The target is a DUF1330 domain-containing protein from Trichoderma, possibly just one domain of it: MSAMSPFSELGVAEKAIRAILKTAAKDKPVYMLNLVRYREQAEYRLDDLPEIQALPPCSGWQAFHERYAPAFLKASEGTENEVLFYGKHMGILIGEAEDEWDDMILVKYRSADDFYEFITSEKYSLHAMPHRLAALQDKKWIVYEQNDV

The starting binder is a nanobody: EVQLVESGGGVVQPGGSLRLSCAASGFSVDDSINYWYRQAAGIERELIASIDGNGRTDYVDSVKGRFTISRDNSENTMYLQMNSLRAEDTGLYYCAAYISPFVLRRRQEQNYYWGQGTLVTVSS

A model of the two together, with the target as the first chain:
């Protein structure tokens, strides 16, 4: 199999990201809503870096918060990436059972192009992304831009 | 700012029980992974129990079935219930917490916080 792009590895269709890049305002921030459901136990791939493969077993929550989060923030140094909100699930007032998620994280990026560049960078895709993939049983990744007032 | 304070250590006979407490300030215990470590003389500090942000617990084999980690969100306090204590459980017990960088929303080099330790002595 040929090498996959970071978006493909994350489960993002190429058409979806290209459509966002095409329609997003060039200088307008984008807001990434992350809904996550953790694996009971983190599951790493055989082709992850050797130092990542050598890490001790851990829960999905640990992989996400003890490994992914620090790597994400390290990769974000020198960028305008900003974690705006982290929220723990309390319950569903209106919705279906499948709308239940463990945590919600909202991340602001300076632009859709900056988001694309960040996700495809080596500092993210080699050093952070493996931990996210290992941690999550399921996820939603939804893009918003702020309405002008 | 972030502070962890252990209490509840003491002298107990083999087969006895103790409950250790770890009062947290500067963060919520349910927004972190919480740990108990112990250190016996001449041995490196050993992780013995953990409880993560989703409430999943894990234990080292030597304490499994005897020790229970828990937390009380209303008191912002973590606990270690120790039953069926043995002489080899003697040592200095530390609570620790890892606060997710996403909770703090900041880049920083320290996310692990430690208490001062509380001494448990199991002797006849």
């Amino acid at each position: 199999m040929s090498a996959m792009s970071p978006f493909s590895e994350l489960g993002v269709a190429e058409k979806a990201i290209r459509a966002i890049l095409k329609t997003a305002a060039k200088d307008k921030p984008v807001y990434m809503l992350n809904l996550v459901r953790y694996r009971e136990q983190a599951e790493y791939r055989l082709d992850d870096l050797p130092e990542i493969q050598a890490l001790p077993p851990c829960s999905g929550w640990q992989a996400f918060h003890e490994r992914y989060a620090p790597a994400f923030l390290k990769a974000s140094e020198g960028t305008e990436n900003e974690v705006l909100f982290y929220g723990k699930h309390m319950g569903i007032l209106i919705g279906e059972a499948e709308d239940e998620w463990d945590d919600m994280i909202l991340v602001k990026y300076r632009s859709a192009d900056d988001f694309y560049e960040f996700i495809t960078s080596e500092k993210y895709s080699l050093h952070a992304m493996p931990h996210r993939l290992a941690a999550l049983q399921d996820k939603k990744w939804i893009v918003y831009e702020q309405n002008d007032v | 700012e972030v502070q962890l304070v252990e209490s509840g250590g003491g002298v107990v006979q083999p087969g006895g029980s103790l409950r250790l407490s770890c009062a947290a300030s500067g963060f919520s215990v349910d927004d972190s992974i919480n740990y108990w470590y112990r250190q016996a003389a001449g041995i490196e500090r050993e992780l013995i129990a953990s409880i993560d942000g989703n409430g999943r617990t894990d234990y080292v084999d030597s304490v499994k079935g005897r020790f229970t980690i828990s937390r009380d969100n209303s008191e912002n306090t973590m606990y270690l219930q120790m039953n069926s204590l043995r002489a080899e459980d003697t040592g200095l017990y530390y609570c620790a917490a890892y606060i997710s960088p996403f909770v703090l929303r900041r880049r920083q080099e320290q996310n692990y916080y430690w208490g001062q330790g509380t001494l448990v002595t199991v002797s006849s």

Numbering runs sequentially along each chain, without an antibody scheme. The site combines a helical stretch of the target, Trp61 to Leu73, with strand residues including Tyr38, Val83, Tyr86 and Lys88. The binder's CDR3 lays Pro101 against the helical surface and Phe102 between helix and strand, while CDR1 and CDR2 gather around target Trp61 and Lys88.

Nothing here is measured in the lab: the structures and the outcomes are all computed predictions. Each trial modifies the best design so far, the incumbent, and is compared with it.

## Trial 1: CDR3

Ser100Met + Arg106Lys is predicted to impair binding severely. Ser100 packs against target His65 and hydrogen-bonds to it, whereas Arg106 only grazes target Leu73. Methionine is larger and lacks the hydroxyl, making it the likelier culprit, but the variant cannot be placed reliably enough to check.

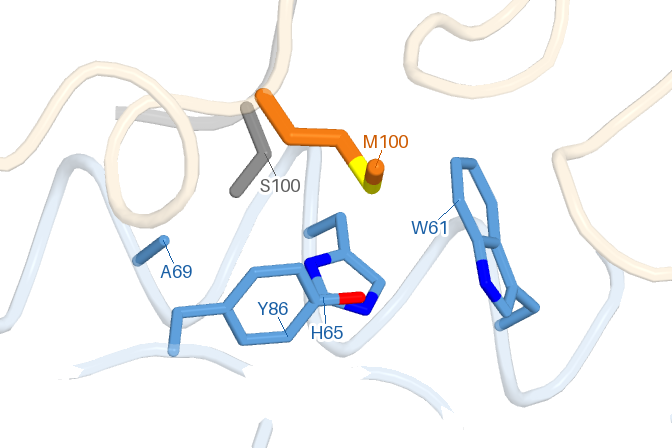
Ser100Met, with the old side chain gray, the new one orange, and target Trp61, His65, Ala69 and Tyr86 blue. Dashes in these pictures mark polar contacts in a single prediction; the text counts only contacts that most of the models share.

## Trial 2: CDR2 and CDR3

Asp52Gly + Arg106Tyr comes out behind in the prediction. Glycine gives up Asp52's hydrogen bond to target Ser59 and its packing on Trp61, and Tyr106 finds no lasting partner. Binder Gly53 and Asn54 also lose hydrogen bonds, suggesting that Asp52 helps organize CDR2. Contacts gained elsewhere apparently do not compensate.

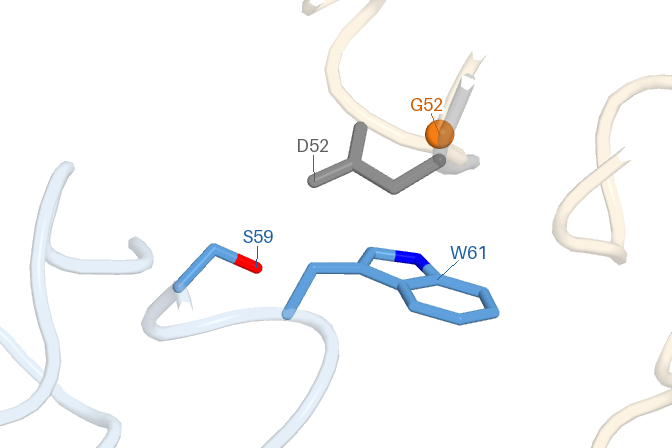
Asp52Gly beside target Ser59 and Trp61.

## Trial 3: positions 33 and 104

With Ile33Val + Leu104Arg, predicted affinity increases, and both substitutions are kept. The smaller valine still rests on target Trp61 and Glu66. Leu104 has no stable contact, but arginine reaches target Glu82 to form a salt bridge. That pairing could explain the gain, though neither substitution is tested alone.

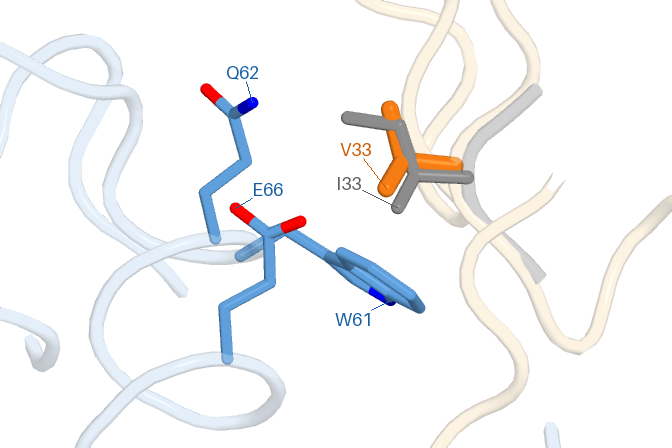
Ile33Val with target Trp61, Gln62 and Glu66.

## Trial 4: all three CDRs

Ser32Ala + Asn54Leu + Tyr98Phe is predicted to improve binding and becomes the incumbent. Position 54 trades a hydrogen bond to target Asp102 for packing on Tyr38 as well as Trp61, aromatic neighbors that should suit leucine. Phe98 loses the hydrogen bond to the target's His65 backbone but stays against Glu66, while position 32 still just brushes target Trp61. Binder Asp30 and Asp31 also gain salt bridges to target Lys88, so the benefit may be distributed.

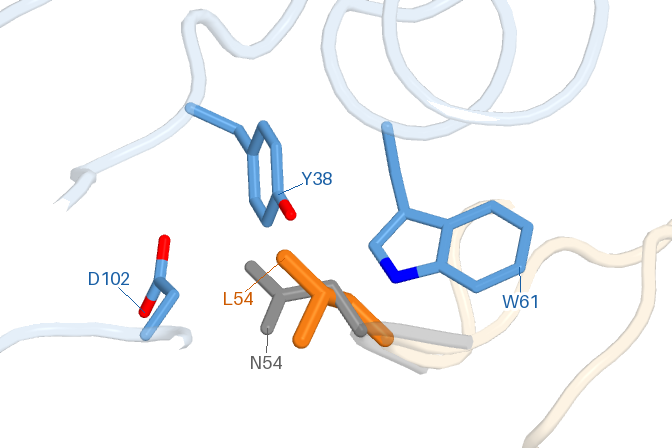
Asn54Leu among target Tyr38, Trp61 and Asp102.

## Trial 5: two phenylalanines

Phe98Ala + Phe102Ser comes out far behind, with no trustworthy model of the complex. In the incumbent, Phe98 lies on target Glu66, and Phe102 occupies a pocket of target Phe64, Tyr68, Ala69, Val83 and Tyr86. A small, polar serine would presumably leave that hydrophobic space unfilled.

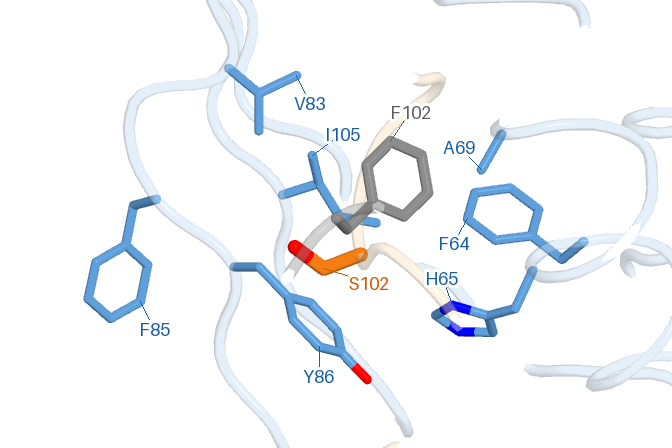
Phe102Ser, overlaid on the earlier design's pose, with target Phe64, Ala69, Val83 and Tyr86.

## Trial 6: positions 31, 98 and 102

Predicted affinity decreases sharply with Asp31Ile + Phe98Gln + Phe102Met. Ile31 touches target Tyr86 but forfeits the salt bridge to Lys88. Gln98 stays on target Glu66, and Met102 sits in the pocket without reaching target Phe64. Binder Tyr35 and Tyr112 each lose a hydrogen bond too, so several losses may add up.

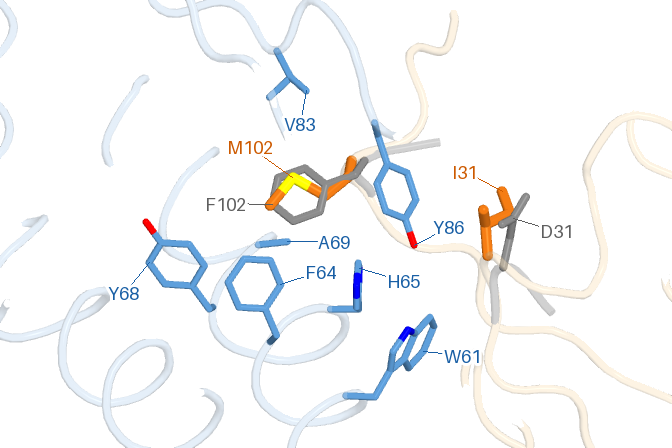
Phe102Met and Asp31Ile with target Trp61, Phe64, Val83 and Tyr86.

## Trial 7: positions 31 and 102

Asp31Gly + Phe102Met is expected to hurt badly. Position 31 again loses its bridge to target Lys88, and methionine misses both Phe64 and Tyr68 of the target. Binder Phe98 is intact here, so a large drop does not require changing it.

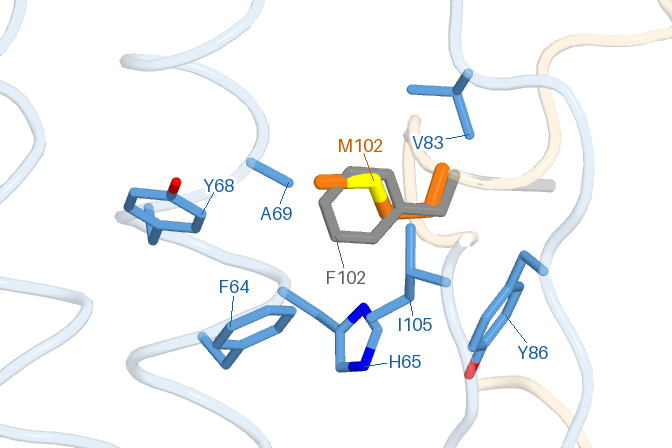
Phe102Met amid target Phe64, Tyr68, Ala69, Val83 and Tyr86.

## Trial 8: positions 98 and 102

Phe98Lys + Phe102Leu is predicted to impair binding. Lys98 leans on target Glu66 without forming a salt bridge, and Leu102 retains only target Ala69 and Tyr86. Hydrophobicity alone may be insufficient in this pocket, where a broad, flat ring reaches more of the walls.

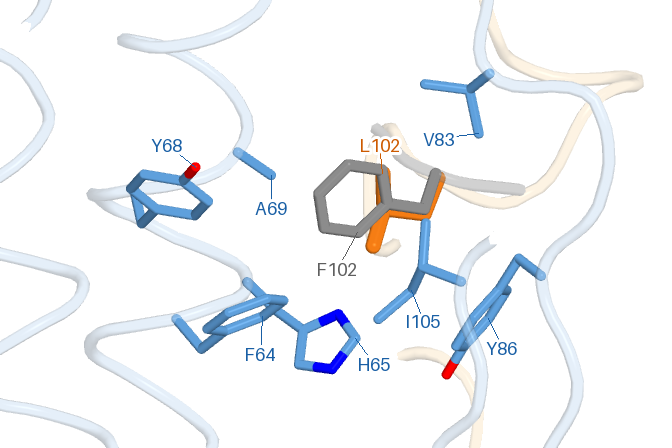
Phe102Leu with target Phe64, Tyr68, Ala69, Val83 and Tyr86.

## Trial 9: positions 29, 54 and 106

Val29Leu + Leu54Ile + Arg106Pro leaves the prediction about level, so the incumbent stays. Isoleucine meets target Tyr38 and Trp61 just as leucine does, suggesting that either aliphatic shape serves. Positions 29 and 106 hold no persistent contact before or after.

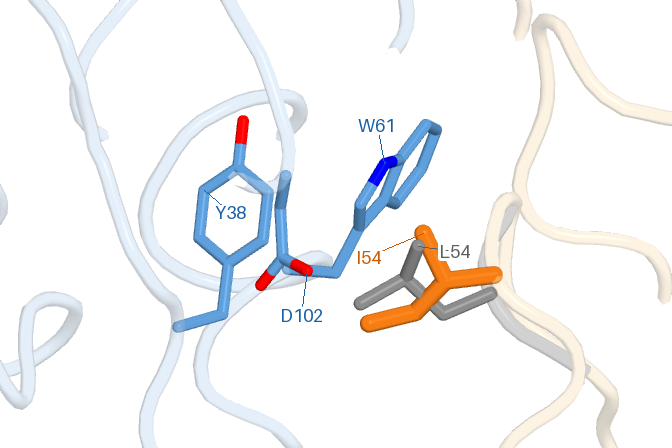
Leu54Ile beside target Tyr38, Trp61 and Asp102.

## Trial 10: CDR1 and CDR2

Ala32Tyr + Tyr35Ser + Arg56Asn comes out far behind in the prediction. Tyr35 hydrogen-bonds to target Gln62 and Glu66, which serine is probably too short to reach. Asn56 gives up arginine's packing on target Glu40, and the bulky Tyr32 gains no steady contact in return.

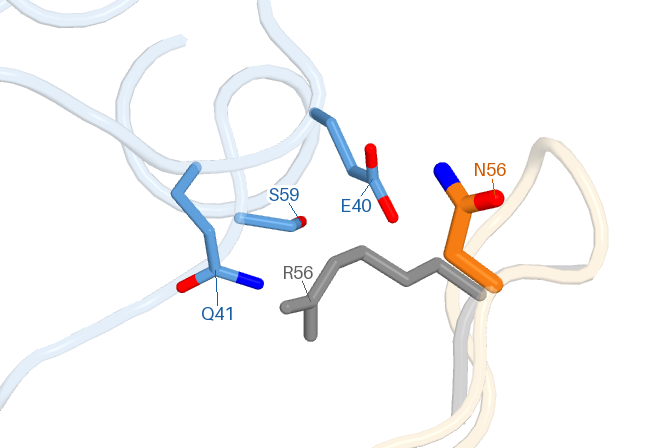
Arg56Asn near target Glu40, Gln41 and Ser59.

## Trial 11: CDR2

For Gly53Trp + Arg56Gln, predicted affinity decreases steeply. Gly53 lightly touches target Trp61, and Arg56 lies against target Glu40. Tryptophan could crowd the site or distort the loop, but the variant's placement is too uncertain to say.

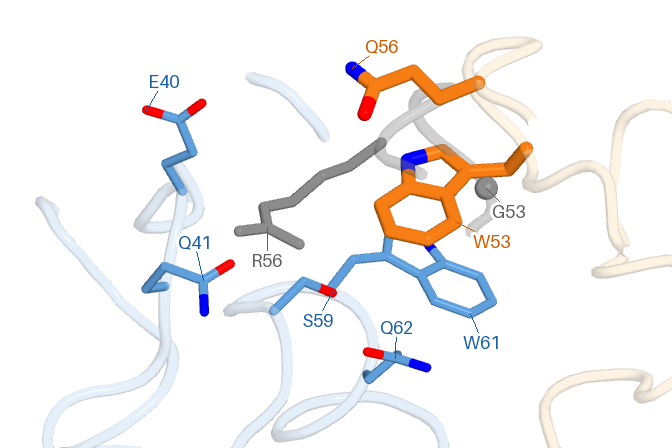
Gly53Trp and Arg56Gln with target Glu40, Ser59, Trp61 and Gln62.

## Trial 12: positions 106 and 112

Arg106Pro + Tyr112Leu comes out ahead in the prediction and is carried forward. The contacts do not explain it: Tyr112's hydrogen bond to target Glu66 disappears, and neither new residue steadily engages the target. Proline might stiffen CDR3, although trial 9 includes it with no net gain.

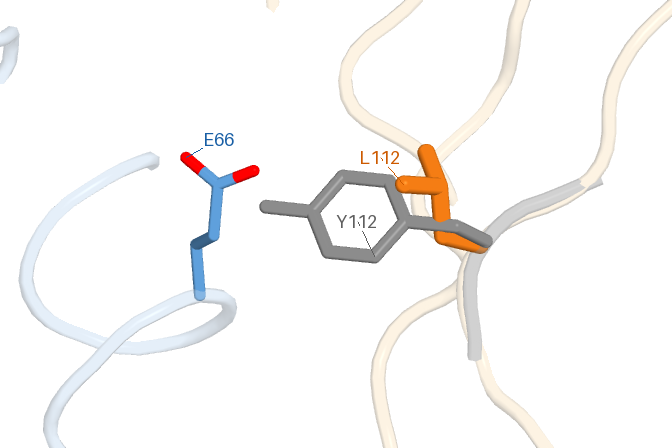
Tyr112Leu beside target Glu66.

## Trial 13: positions 31 and 102

Asp31Trp + Phe102Met is predicted to impair binding greatly, and no reliable arrangement emerges. The pair removes a charge facing target Lys88 and the ring between target Phe64 and Tyr86. This echoes trials 6 and 7, again without separating the two positions.

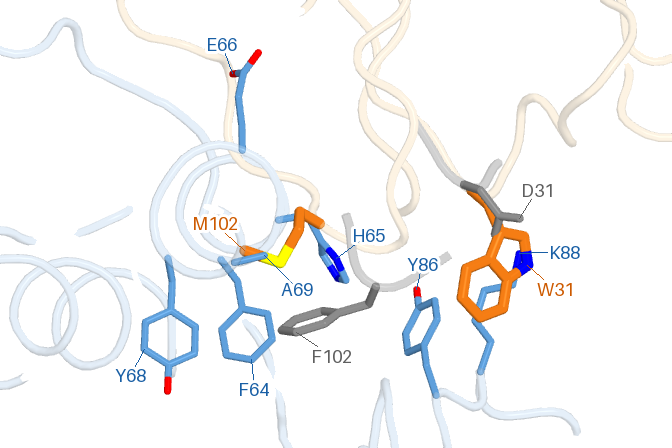
Phe102Met and Asp31Trp, overlaid on the earlier design's pose, with target Phe64, Tyr86 and Lys88.

## Trial 14: positions 31 and 101

Asp31Glu + Pro101Arg is expected to hurt a great deal. Glutamate keeps the charge yet loses the bridge to target Lys88, so side-chain length may matter. Arg101 keeps proline's contacts with target Ala69 and Pro70 and adds Leu73. Any cost there might come from a looser backbone or a charge on a nonpolar surface.

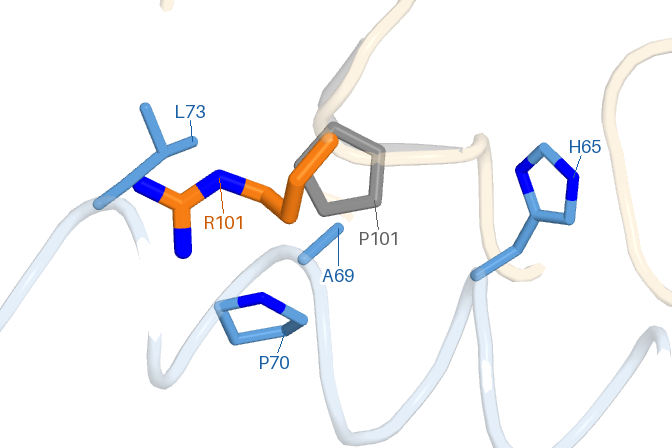
Pro101Arg with target His65, Ala69, Pro70 and Leu73.

## Trial 15: positions 35, 98 and 101

Tyr35Asn + Phe98Asn + Pro101Met brings a large decrease in predicted affinity. The new contacts cannot be read with confidence. The asparagines replace two aromatic residues that meet target Glu66, and methionine removes the rigid ring against target Ala69 and Pro70, plausibly loosening the hold along the helix.

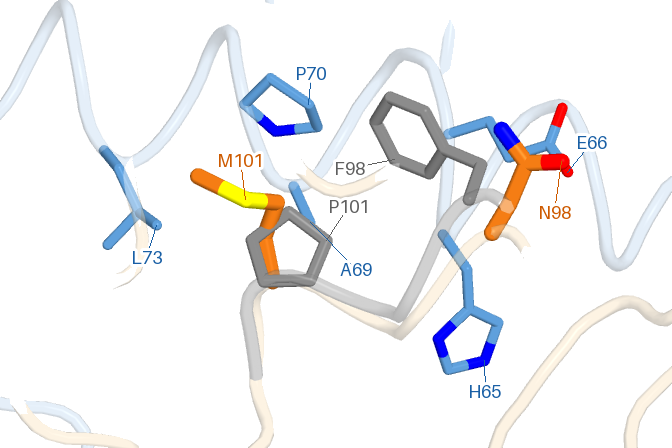
Pro101Met and Phe98Asn with target Glu66, Ala69 and Pro70.

## Trial 16: positions 56, 98 and 101

The prediction puts Arg56Gln + Phe98His + Pro101Asn far behind, without a dependable bound structure. The original residues pack on target Glu40, Glu66 and the Ala69–Pro70 patch, respectively. Charged, hydrophobic and polar replacements for binder Pro101 all accompany large losses, hinting that its shape matters.

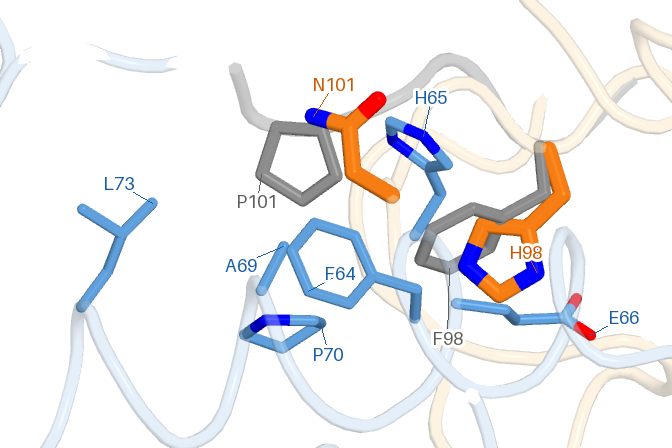
Pro101Asn and Phe98His, overlaid on the earlier design's pose, with target Glu66, Ala69 and Pro70.

## Trial 17: two arginines

Arg56Asn + Arg107Gly makes little predicted difference and is not kept. Asn56 leaves target Glu40 and merely skims Ser59, while position 107 has no lasting contact either way. Arg56 thus looks dispensable, which points to position 32 or 35 as the source of the loss in trial 10.

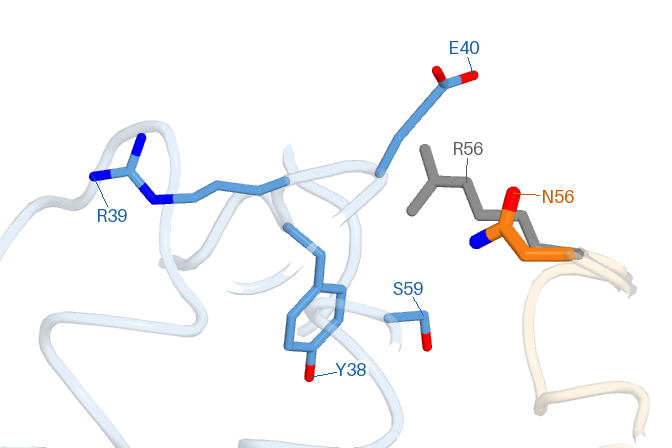
Arg56Asn near target Tyr38, Arg39, Glu40 and Ser59.

## The final design

The overall best is the design from trial 12, far ahead of the start in the prediction. It carries Ser32Ala + Ile33Val + Asn54Leu + Tyr98Phe + Leu104Arg + Arg106Pro + Tyr112Leu.

Its sequence is: EVQLVESGGGVVQPGGSLRLSCAASGFSVDDAVNYWYRQAAGIERELIASIDGLGRTDYVDSVKGRFTISRDNSENTMYLQMNSLRAEDTGLYYCAAFISPFVRRPRQEQNLYWGQGTLVTVSS

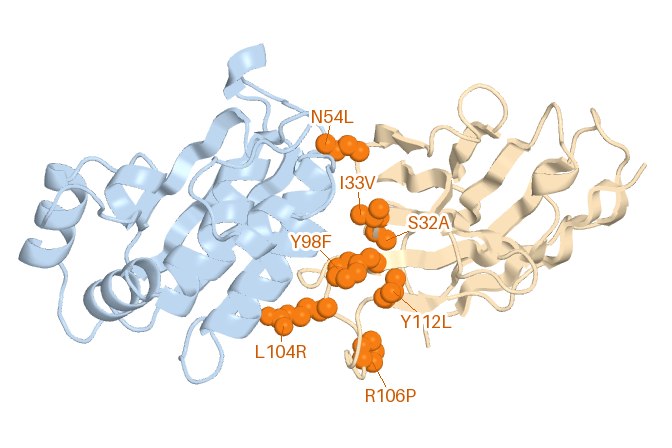
The whole final complex, with the target pale blue, the binder pale orange and side chains that differ from the start as orange spheres.

## What the target wants

Because substitutions always come in groups, preferences at single positions are inferences. In CDR3, the predictions favor phenylalanine at 102 against target Phe64, Ala69, Val83 and Tyr86, proline at 101 on target Ala69 and Pro70, and a small hydrogen-bonding residue at 100 for target His65. Binder Phe98 and Val103 pack on either side.

In the other loops, they favor aspartates at 30 and 31 facing target Lys88, and tyrosine at 35 reaching target Gln62 and Glu66. Around target Trp61, they favor aliphatic residues at 33 and 54, glycine at 53, and an aspartate at 52 that also bonds to target Ser59.

Binder positions 29, 56, 106, 107 and 112 appear to leave room for change. The predictions argue against adding bulk at 53 or 100, shortening Tyr35 or Asp52, and replacing Asp31, Pro101 or Phe102, where even glutamate for the aspartate or leucine for the phenylalanine accompanies a loss.